# Designing a minibinder for a CopG/Arc/MetJ family protein

How can a binder cover a greasy helical surface while accommodating the charges scattered around it? That is the problem posed by this target, a CopG/Arc/MetJ family transcriptional regulator from Leptolyngbya (possibly just one domain), whose site mixes aromatic and aliphatic side chains with acidic and basic ones.

Target: MALNSEQQEFIQARVESGQYKNADEVVDAAFKLLEKREQYDRWLKDAREDVQVGLAELHRGEGVDGEVVIAQLRDKIAKARGTRE

Starting 92-residue binder: DNFFKDQLEAFIKIAARFFDKEIENEDQREFIIDALEELLKLTEEVVNEIKEELEEVDEDDGEKKEELEQLLSLGKQLIDVIEQMLELYRSQ

Backbone model:
Amino acid sequence: MALNSEQQEFIQARVESGQYKNADEVVDAAFKLLEKREQYDRWLKDAREDVQVGLAELHRGEGVDGEVVIAQLRDKIAKARGTRE
Amino acid sequence: DNFFKDQLEAFIKIAARFFDKEIENEDQREFIIDALEELLKLTEEVVNEIKEELEEVDEDDGEKKEELEQLLSLGKQLIDVIEQMLELYRSQ
């Protein structure tokens, strides 16, 4: 697959600016950014699905005992505060 | 009335699911912080609505008054938990 003139200019400008040693480094950086974006998109989709699950349970009346969940969440927070990172 | 409970329990579940998510970079942490700030505002609105209902409840309806007081306590606990989560995420 050959690069078009716009893609070649894009790469060359970044090599000429000194940001990258050569064209291979520009291409590698672009692929890594794409991979990072794809990882973020999957994580975000997961987070949005968690919201949708909560709303769906509200809609169906399938709630869990809120006080039990709050107590569990407080325990998790306390452990996170006591844990070294 | 039941609507307050359903809303608070849904918000509690969302907060719990967010806390269980692994955060590996700043973009993920900022998303969770923004979402928790919005959830906090929504919870505060529900708590304020419960307080207004308590001011209007018939003094002779002790069952309704007790139910609203329990929901108010639950909402305040959720606010406290969300604020603790925000403090934890912002300190990292």

Structures and binding changes alike come from a prediction model's assessment of each interface, not from measurement. Each mutant carries edits to the parent sequence, meaning the best binder so far.

## Mutant 1

Weaker or stronger: the binder with Ile14Thr/Lys21Ser?

Prediction: Weaker. In the parent sequence, Ile14 rests against the target's Val51, while loop residue Lys21 lies on its Trp43 and Ala47 and pairs with its Asp46 and Asp50. Small polar replacements plausibly sacrifice these contacts, but the mutant's placement is too uncertain to tell.

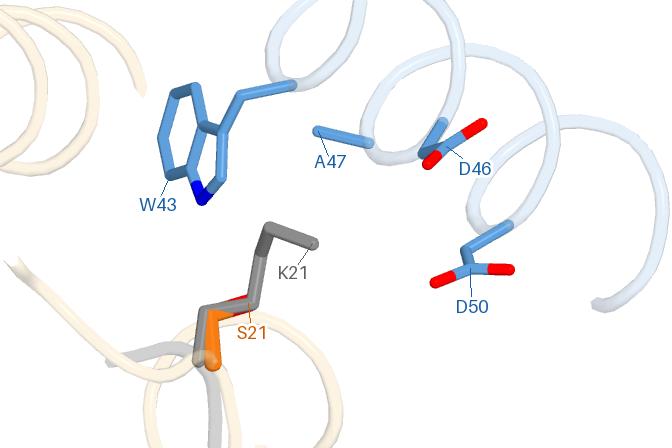
Lys21Ser near target Trp43, Asp46, Ala47 and Asp50, with the old side chain gray, the new one orange and target residues blue. Each close-up shows one of several predicted models, with close polar atoms joined by dashes; the description keeps to bonds found in a majority of the models.

## Mutant 2

Does Glu9Gln/Phe19Met help or hurt?

Prediction: Neither. In helix 1, methionine keeps phenylalanine's contacts with the target's Leu73, Lys76 and Ile77, suggesting that an aromatic ring is dispensable here. Position 9 shifts its hydrogen bond from the target backbone at Gly66 to Val64.

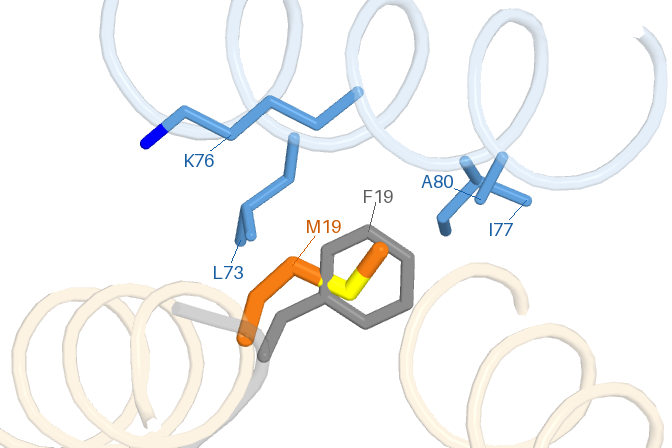
Phe19Met beside target Leu73, Lys76 and Ile77.

## Mutant 3

What would you expect from Ala16Gly/Phe19Leu?

Prediction: Expect roughly unchanged binding, with doubt, since no reliable bound arrangement emerges. Both edits shrink helix 1 side chains: Ala16 grazes the target's Val69 and Leu73, and Phe19 covers its Leu73, Lys76 and Ile77.

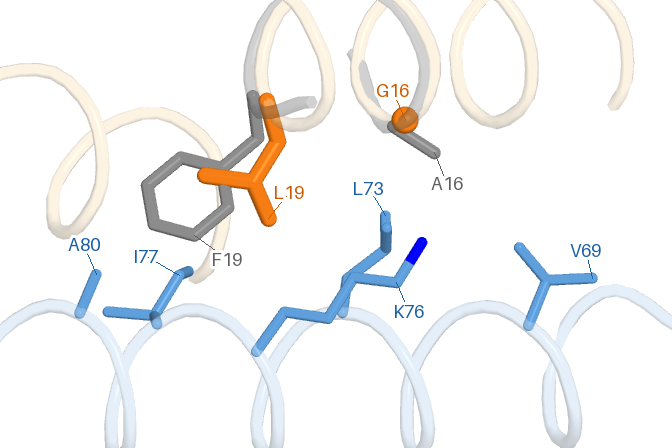
Ala16Gly/Phe19Leu near target Val69, Leu73, Lys76 and Ile77.

## Mutant 4

Is Lys13Val/Glu22Arg an improvement over the parent sequence?

Prediction: Yes, a large one. Position 13 in helix 1 trades a salt bridge to the target's Glu57 for packing against its Gly54 and Leu55. A compact hydrophobe may suit the space beside glycine. Loop position 22 reverses charge but keeps its backbone hydrogen bond to the target's Trp43. Neither edit can be credited alone, and both enter the parent sequence.

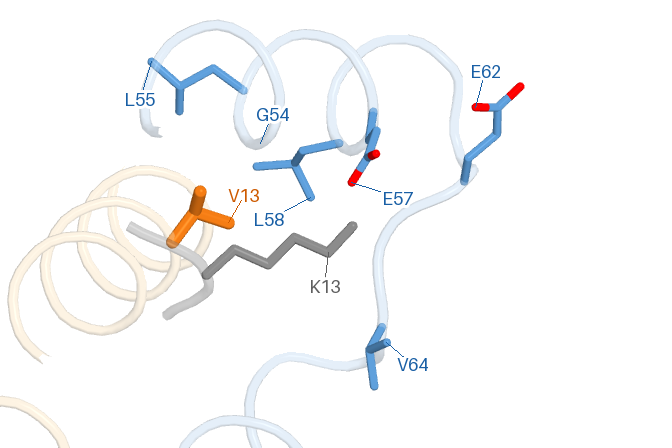
Lys13Val beside target Gly54, Leu55, Glu57 and Leu58.

## Mutant 5

Weaker or stronger: the binder with Lys21Leu/Asp27Glu?

Prediction: Neither. Leucine preserves contact with the target's Trp43 and Ala47. It loses the salt bridge to target Asp50, but the binder's Arg17 forms one, perhaps compensating. In helix 2, position 27 still touches the target's Tyr40 but gives up pairing with its Lys36.

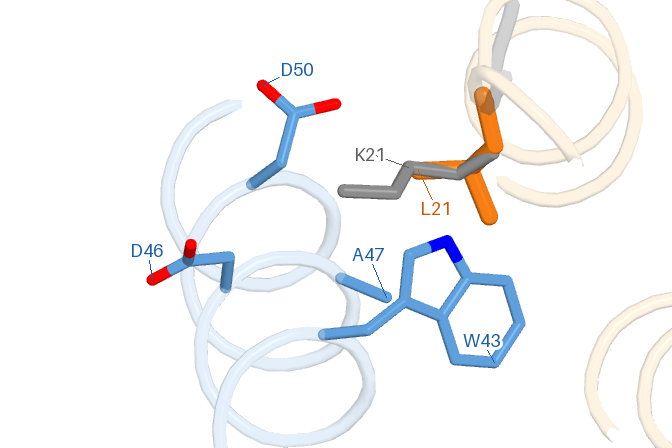
Lys21Leu beside target Trp43, Ala47 and Asp50.

## Mutant 6

Does Ala10Glu/Lys21Leu help or hurt?

Prediction: Helps. Ala10 in helix 1 only skims the target's Leu55 and Leu58, whereas glutamate lays its carbon chain against both and hydrogen-bonds to the target's His59. Leu21 behaves as in mutant 5, which makes Glu10 the likelier contributor, though it is never tested alone. Both edits join the parent sequence.

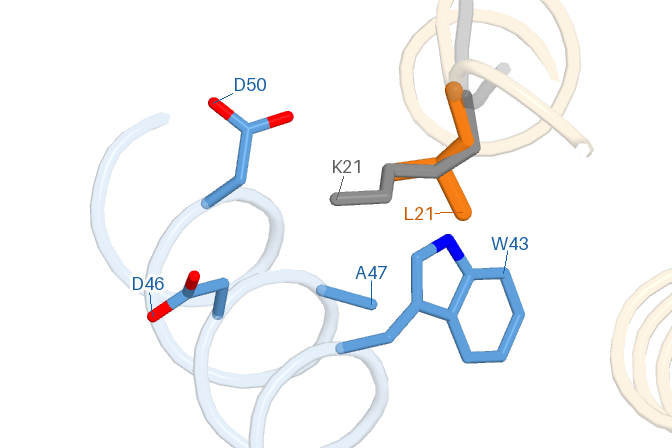
Lys21Leu near target Trp43, Asp46, Ala47 and Asp50.

## Mutant 7

What would you expect if Glu10Phe/Gln84Phe were applied?

Prediction: Expect weaker binding, likely. Phe10 retains the target's Leu55 but loses its Leu58 and His59. In helix 3, Gln84 touches the target's Ile77 and hydrogen-bonds to its Arg81, while Phe84 keeps only Ile77. The rings apparently cannot make up for the polar tips they replace.

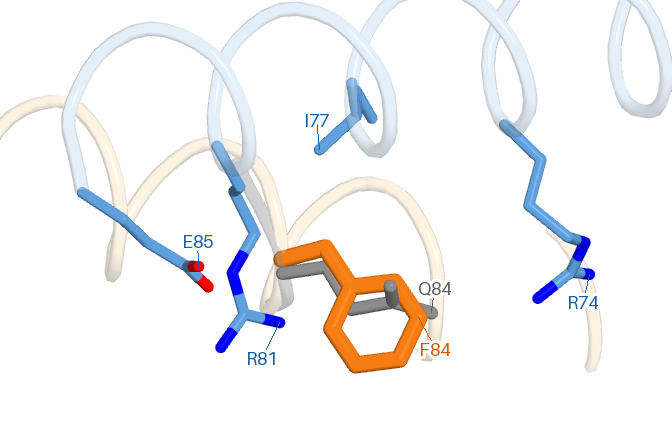
Gln84Phe beside target Ile77 and Arg81.

## Mutant 8

Does Phe18Leu/Val46Ile improve on the parent sequence?

Prediction: No, it is on par. Position 18 in helix 1 loses its hold on the target's Val51, while the binder's Ile14 picks up target Leu55, a possible offset. Position 46 in helix 2 makes no consistent target contact with either side chain.

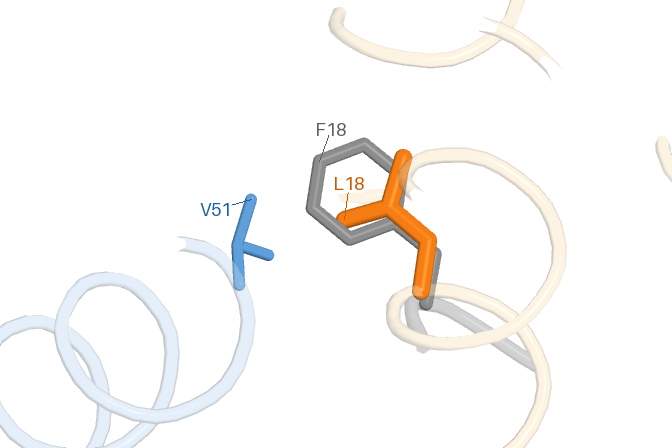
Phe18Leu near target Val51.

## Mutant 9

Weaker or stronger: the binder with Gln28Tyr/Phe31Met?

Prediction: Much weaker. Both helix 2 positions still touch the target's Trp43, and position 31 keeps its Leu44. Both also gain target Tyr40, which the binder's Asp27 loses. These contacts do not explain so large a drop.

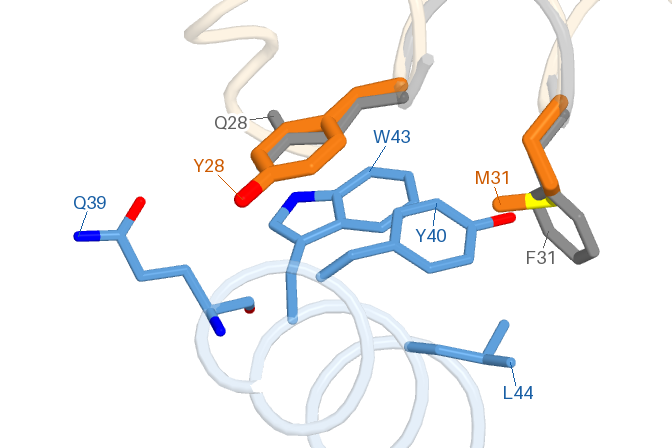
Gln28Tyr/Phe31Met beside target Tyr40, Trp43 and Leu44.

## Mutant 10

Does Ile23Val/Leu88Ile help or hurt?

Prediction: Neither. Loop position 23 has no lasting target contact either way. In helix 3, Leu88 brushes the target's Ala80 and Arg81, whereas isoleucine settles against its Ile77 and Arg81. Extra packing at this edge seems to add little.

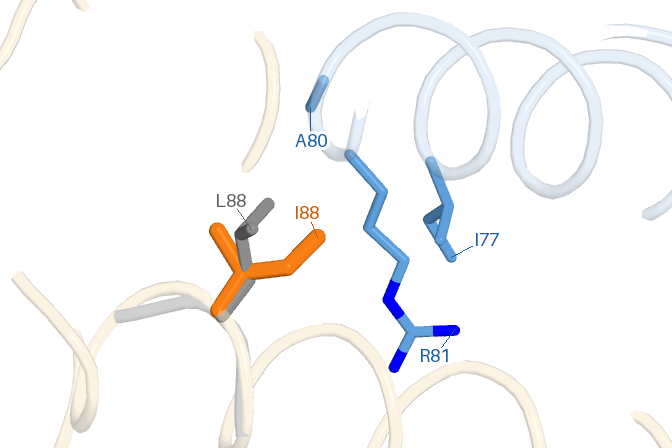
Leu88Ile near target Ile77, Ala80 and Arg81.

## Mutant 11

What would you expect from Glu9Tyr/Leu21Ile?

Prediction: Expect little change. Tyrosine removes a negative charge near the target's Asp65, extends contact from its Leu58 to Val64, Asp65 and Gly66, and hydrogen-bonds to that glycine's backbone. Ile21 keeps the target's Trp43 and Ala47. Why the added contacts bring no gain is unclear.

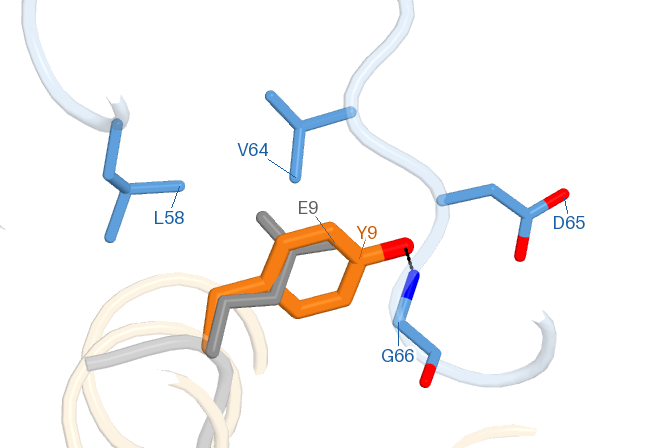
Glu9Tyr beside target Leu58, Val64, Asp65 and Gly66.

## Mutant 12

Is Glu10Tyr/Val13Ser an improvement over the parent sequence?

Prediction: No, it is a step backward. Tyr10 covers the target's Leu55 and Leu58 but lacks the bond to its His59. Valine's packing on target Gly54, Leu55 and Leu58 dwindles with serine to glancing contact with Gly54 and Leu58. Either loss could matter.

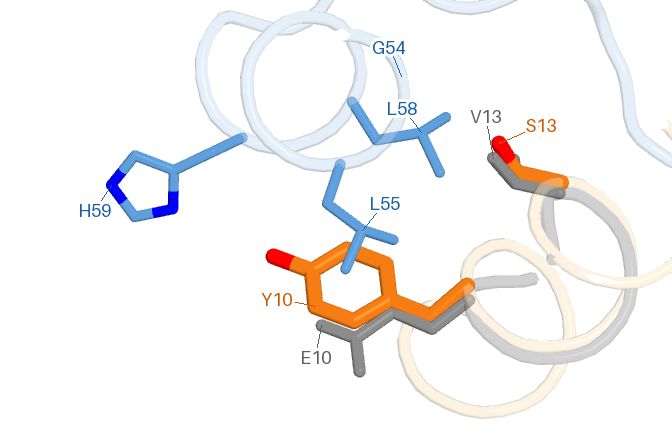
Glu10Tyr/Val13Ser near target Gly54, Leu55, Leu58 and His59.

## Mutant 13

Weaker or stronger: the binder with Glu10Gln/Phe31Leu?

Prediction: Weaker. Despite its similar shape, Gln10 loses the target's Leu58 and His59, hinting that the carboxylate matters. The smaller Leu31 keeps target Trp43 but no longer reaches Leu44, and the binder's Leu21 slips off that tryptophan.

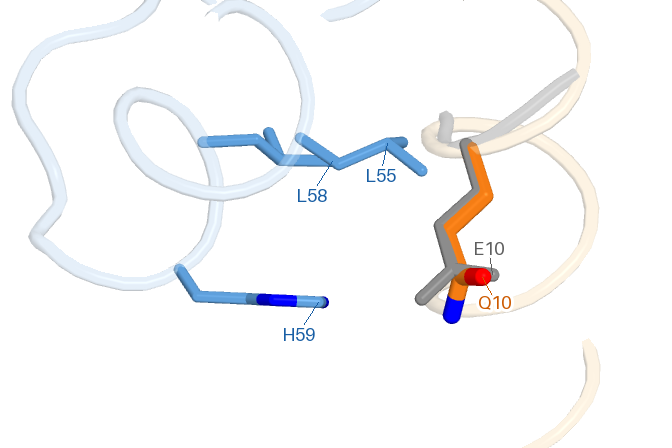
Glu10Gln near target Leu55, Leu58 and His59.

## Mutant 14

Does Leu21Trp/Leu74Val help or hurt?

Prediction: Hurts. Trp21 spreads beyond the target's Trp43 and Ala47 onto its Asp46 and Asp50, perhaps shielding those acids from water without supplying a countercharge. Position 74 in helix 3 still touches target Glu67, although that does not rule it out as a cause.

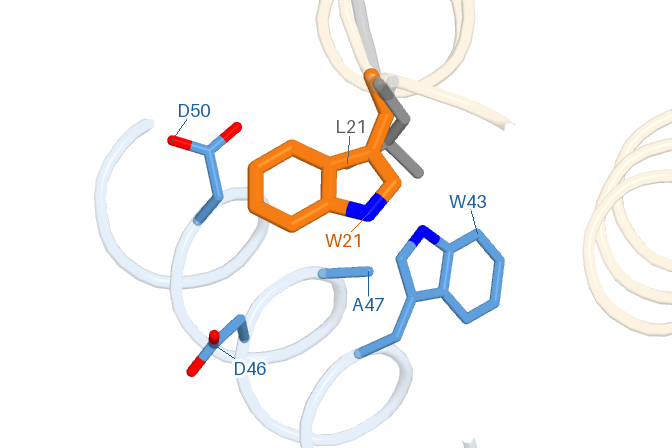
Leu21Trp beside target Trp43, Asp46, Ala47 and Asp50.

## Mutant 15

What would you expect if Ala16Gly/Glu87Lys were applied?

Prediction: Expect about the same binding. Removing the methyl group at position 16 loosens contact with the target's Leu73. In helix 3, Lys87 gives up glutamate's salt bridge to target Arg81. Neither interaction appears essential.

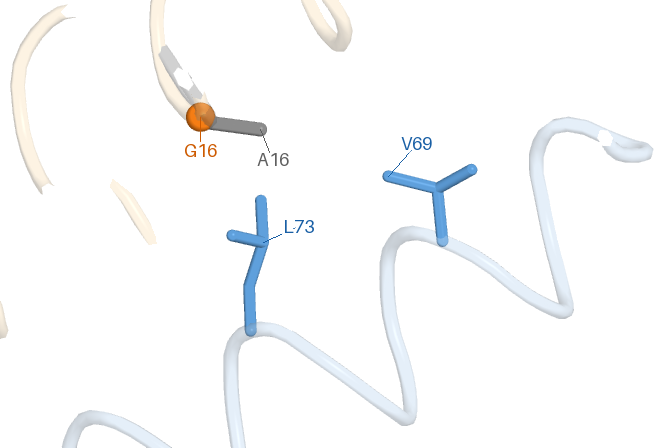
Ala16Gly near target Val69 and Leu73.

## Mutant 16

Does Asp20Arg/Gln28Ile improve on the parent sequence?

Prediction: No, it is a large step backward. Asp20 in helix 1 pairs with the target's Lys76, which arginine could repel, and isoleucine replaces a polar side chain lying against target Trp43. The mutant cannot be placed with confidence, so the cause remains open.

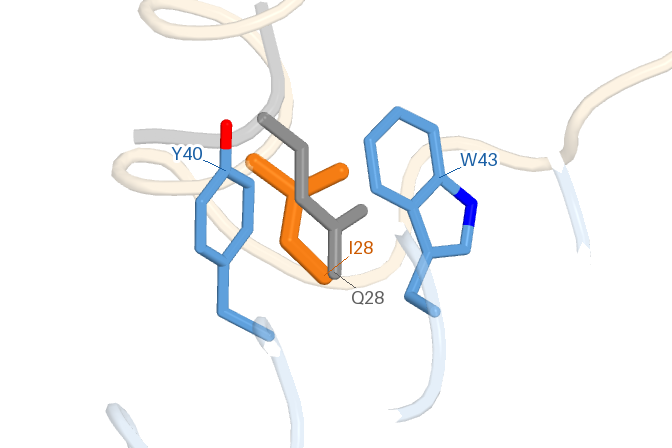
Gln28Ile near target Tyr40 and Trp43.

## Mutant 17

Weaker or stronger: the binder with Leu21Ile/Arg22Phe?

Prediction: Much weaker. Ile21 keeps the target's Trp43 but loses its Ala47, and Phe22 lacks the backbone hydrogen bond to that tryptophan. The binder's Glu10 also loses target Leu58 and His59. Since mutant 11 tolerates Ile21, suspicion falls on Phe22, which may reshape the loop and shift helix 1.

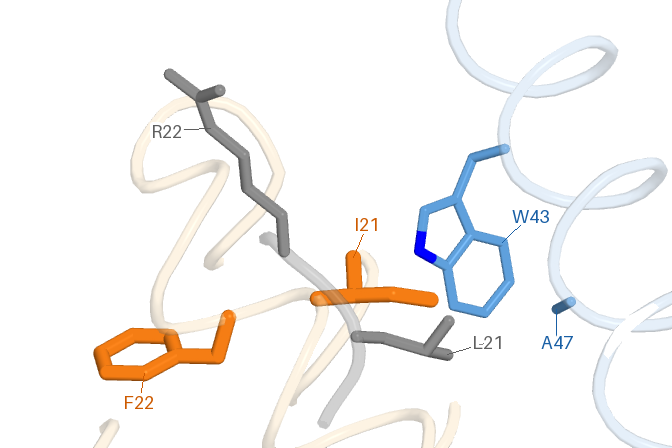
Leu21Ile/Arg22Phe near target Trp43 and Ala47.

## Mutant 18

Does Ile32Arg/Gln84His help or hurt?

Prediction: Hurts badly. Arginine puts a charge where Ile32 in helix 2 meets the target's Trp43, and histidine may not reproduce Gln84's hydrogen bond to target Arg81. Both explanations are tentative because the modelled arrangement is unreliable.

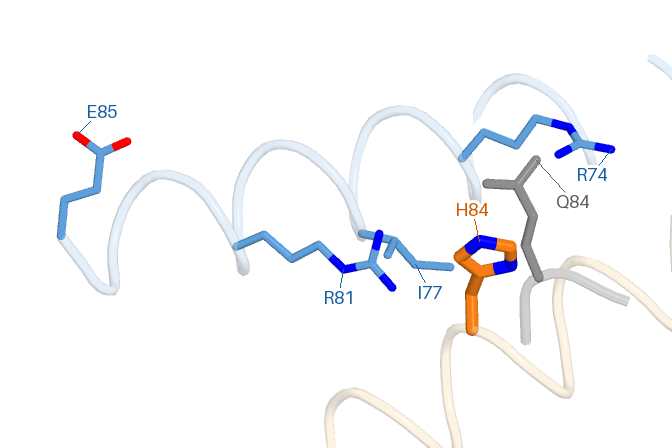
Gln84His near target Ile77 and Arg81.

## What this target wants

The best design is mutant 6, which carries Ala10Glu/Lys13Val/Lys21Leu/Glu22Arg. It is predicted to bind far better than the start, with a confidently modelled interface.

Final binder: DNFFKDQLEEFIVIAARFFDLRIENEDQREFIIDALEELLKLTEEVVNEIKEELEEVDEDDGEKKEELEQLLSLGKQLIDVIEQMLELYRSQ

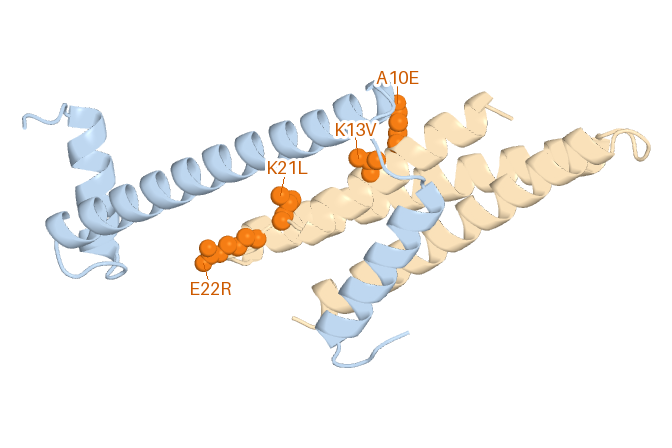
The final complex, with the target pale blue, the binder pale orange and side chains that differ from the start as orange spheres.

In helix 1, the predictions favor a compact hydrophobe at position 13 against the target's Gly54, Leu55 and Leu58, beside a glutamate at 10 that reaches its His59. The binder's Arg17 pairs with target Asp50 and Glu57, and its Asp20 with target Lys76. A large hydrophobe at 19 covers the target's Leu73 and Ile77.

Around the target's Trp43, they favor a medium aliphatic side chain at binder position 21, an intact backbone hydrogen bond from 22, and retention of Gln28, Phe31 and Ile32. In helix 3, they favor glutamine at 84, bonded to the target's Arg81. Binder positions 9, 16, 18, 87 and 88 appear more forgiving.

Because edits come in pairs, individual effects remain inferences. Still, the predictions argue against aromatic replacements at binder positions 10, 21, 22, 28 and 84, serine at 13, and arginine at 20 or 32. Touching more of the target does not by itself improve predicted binding.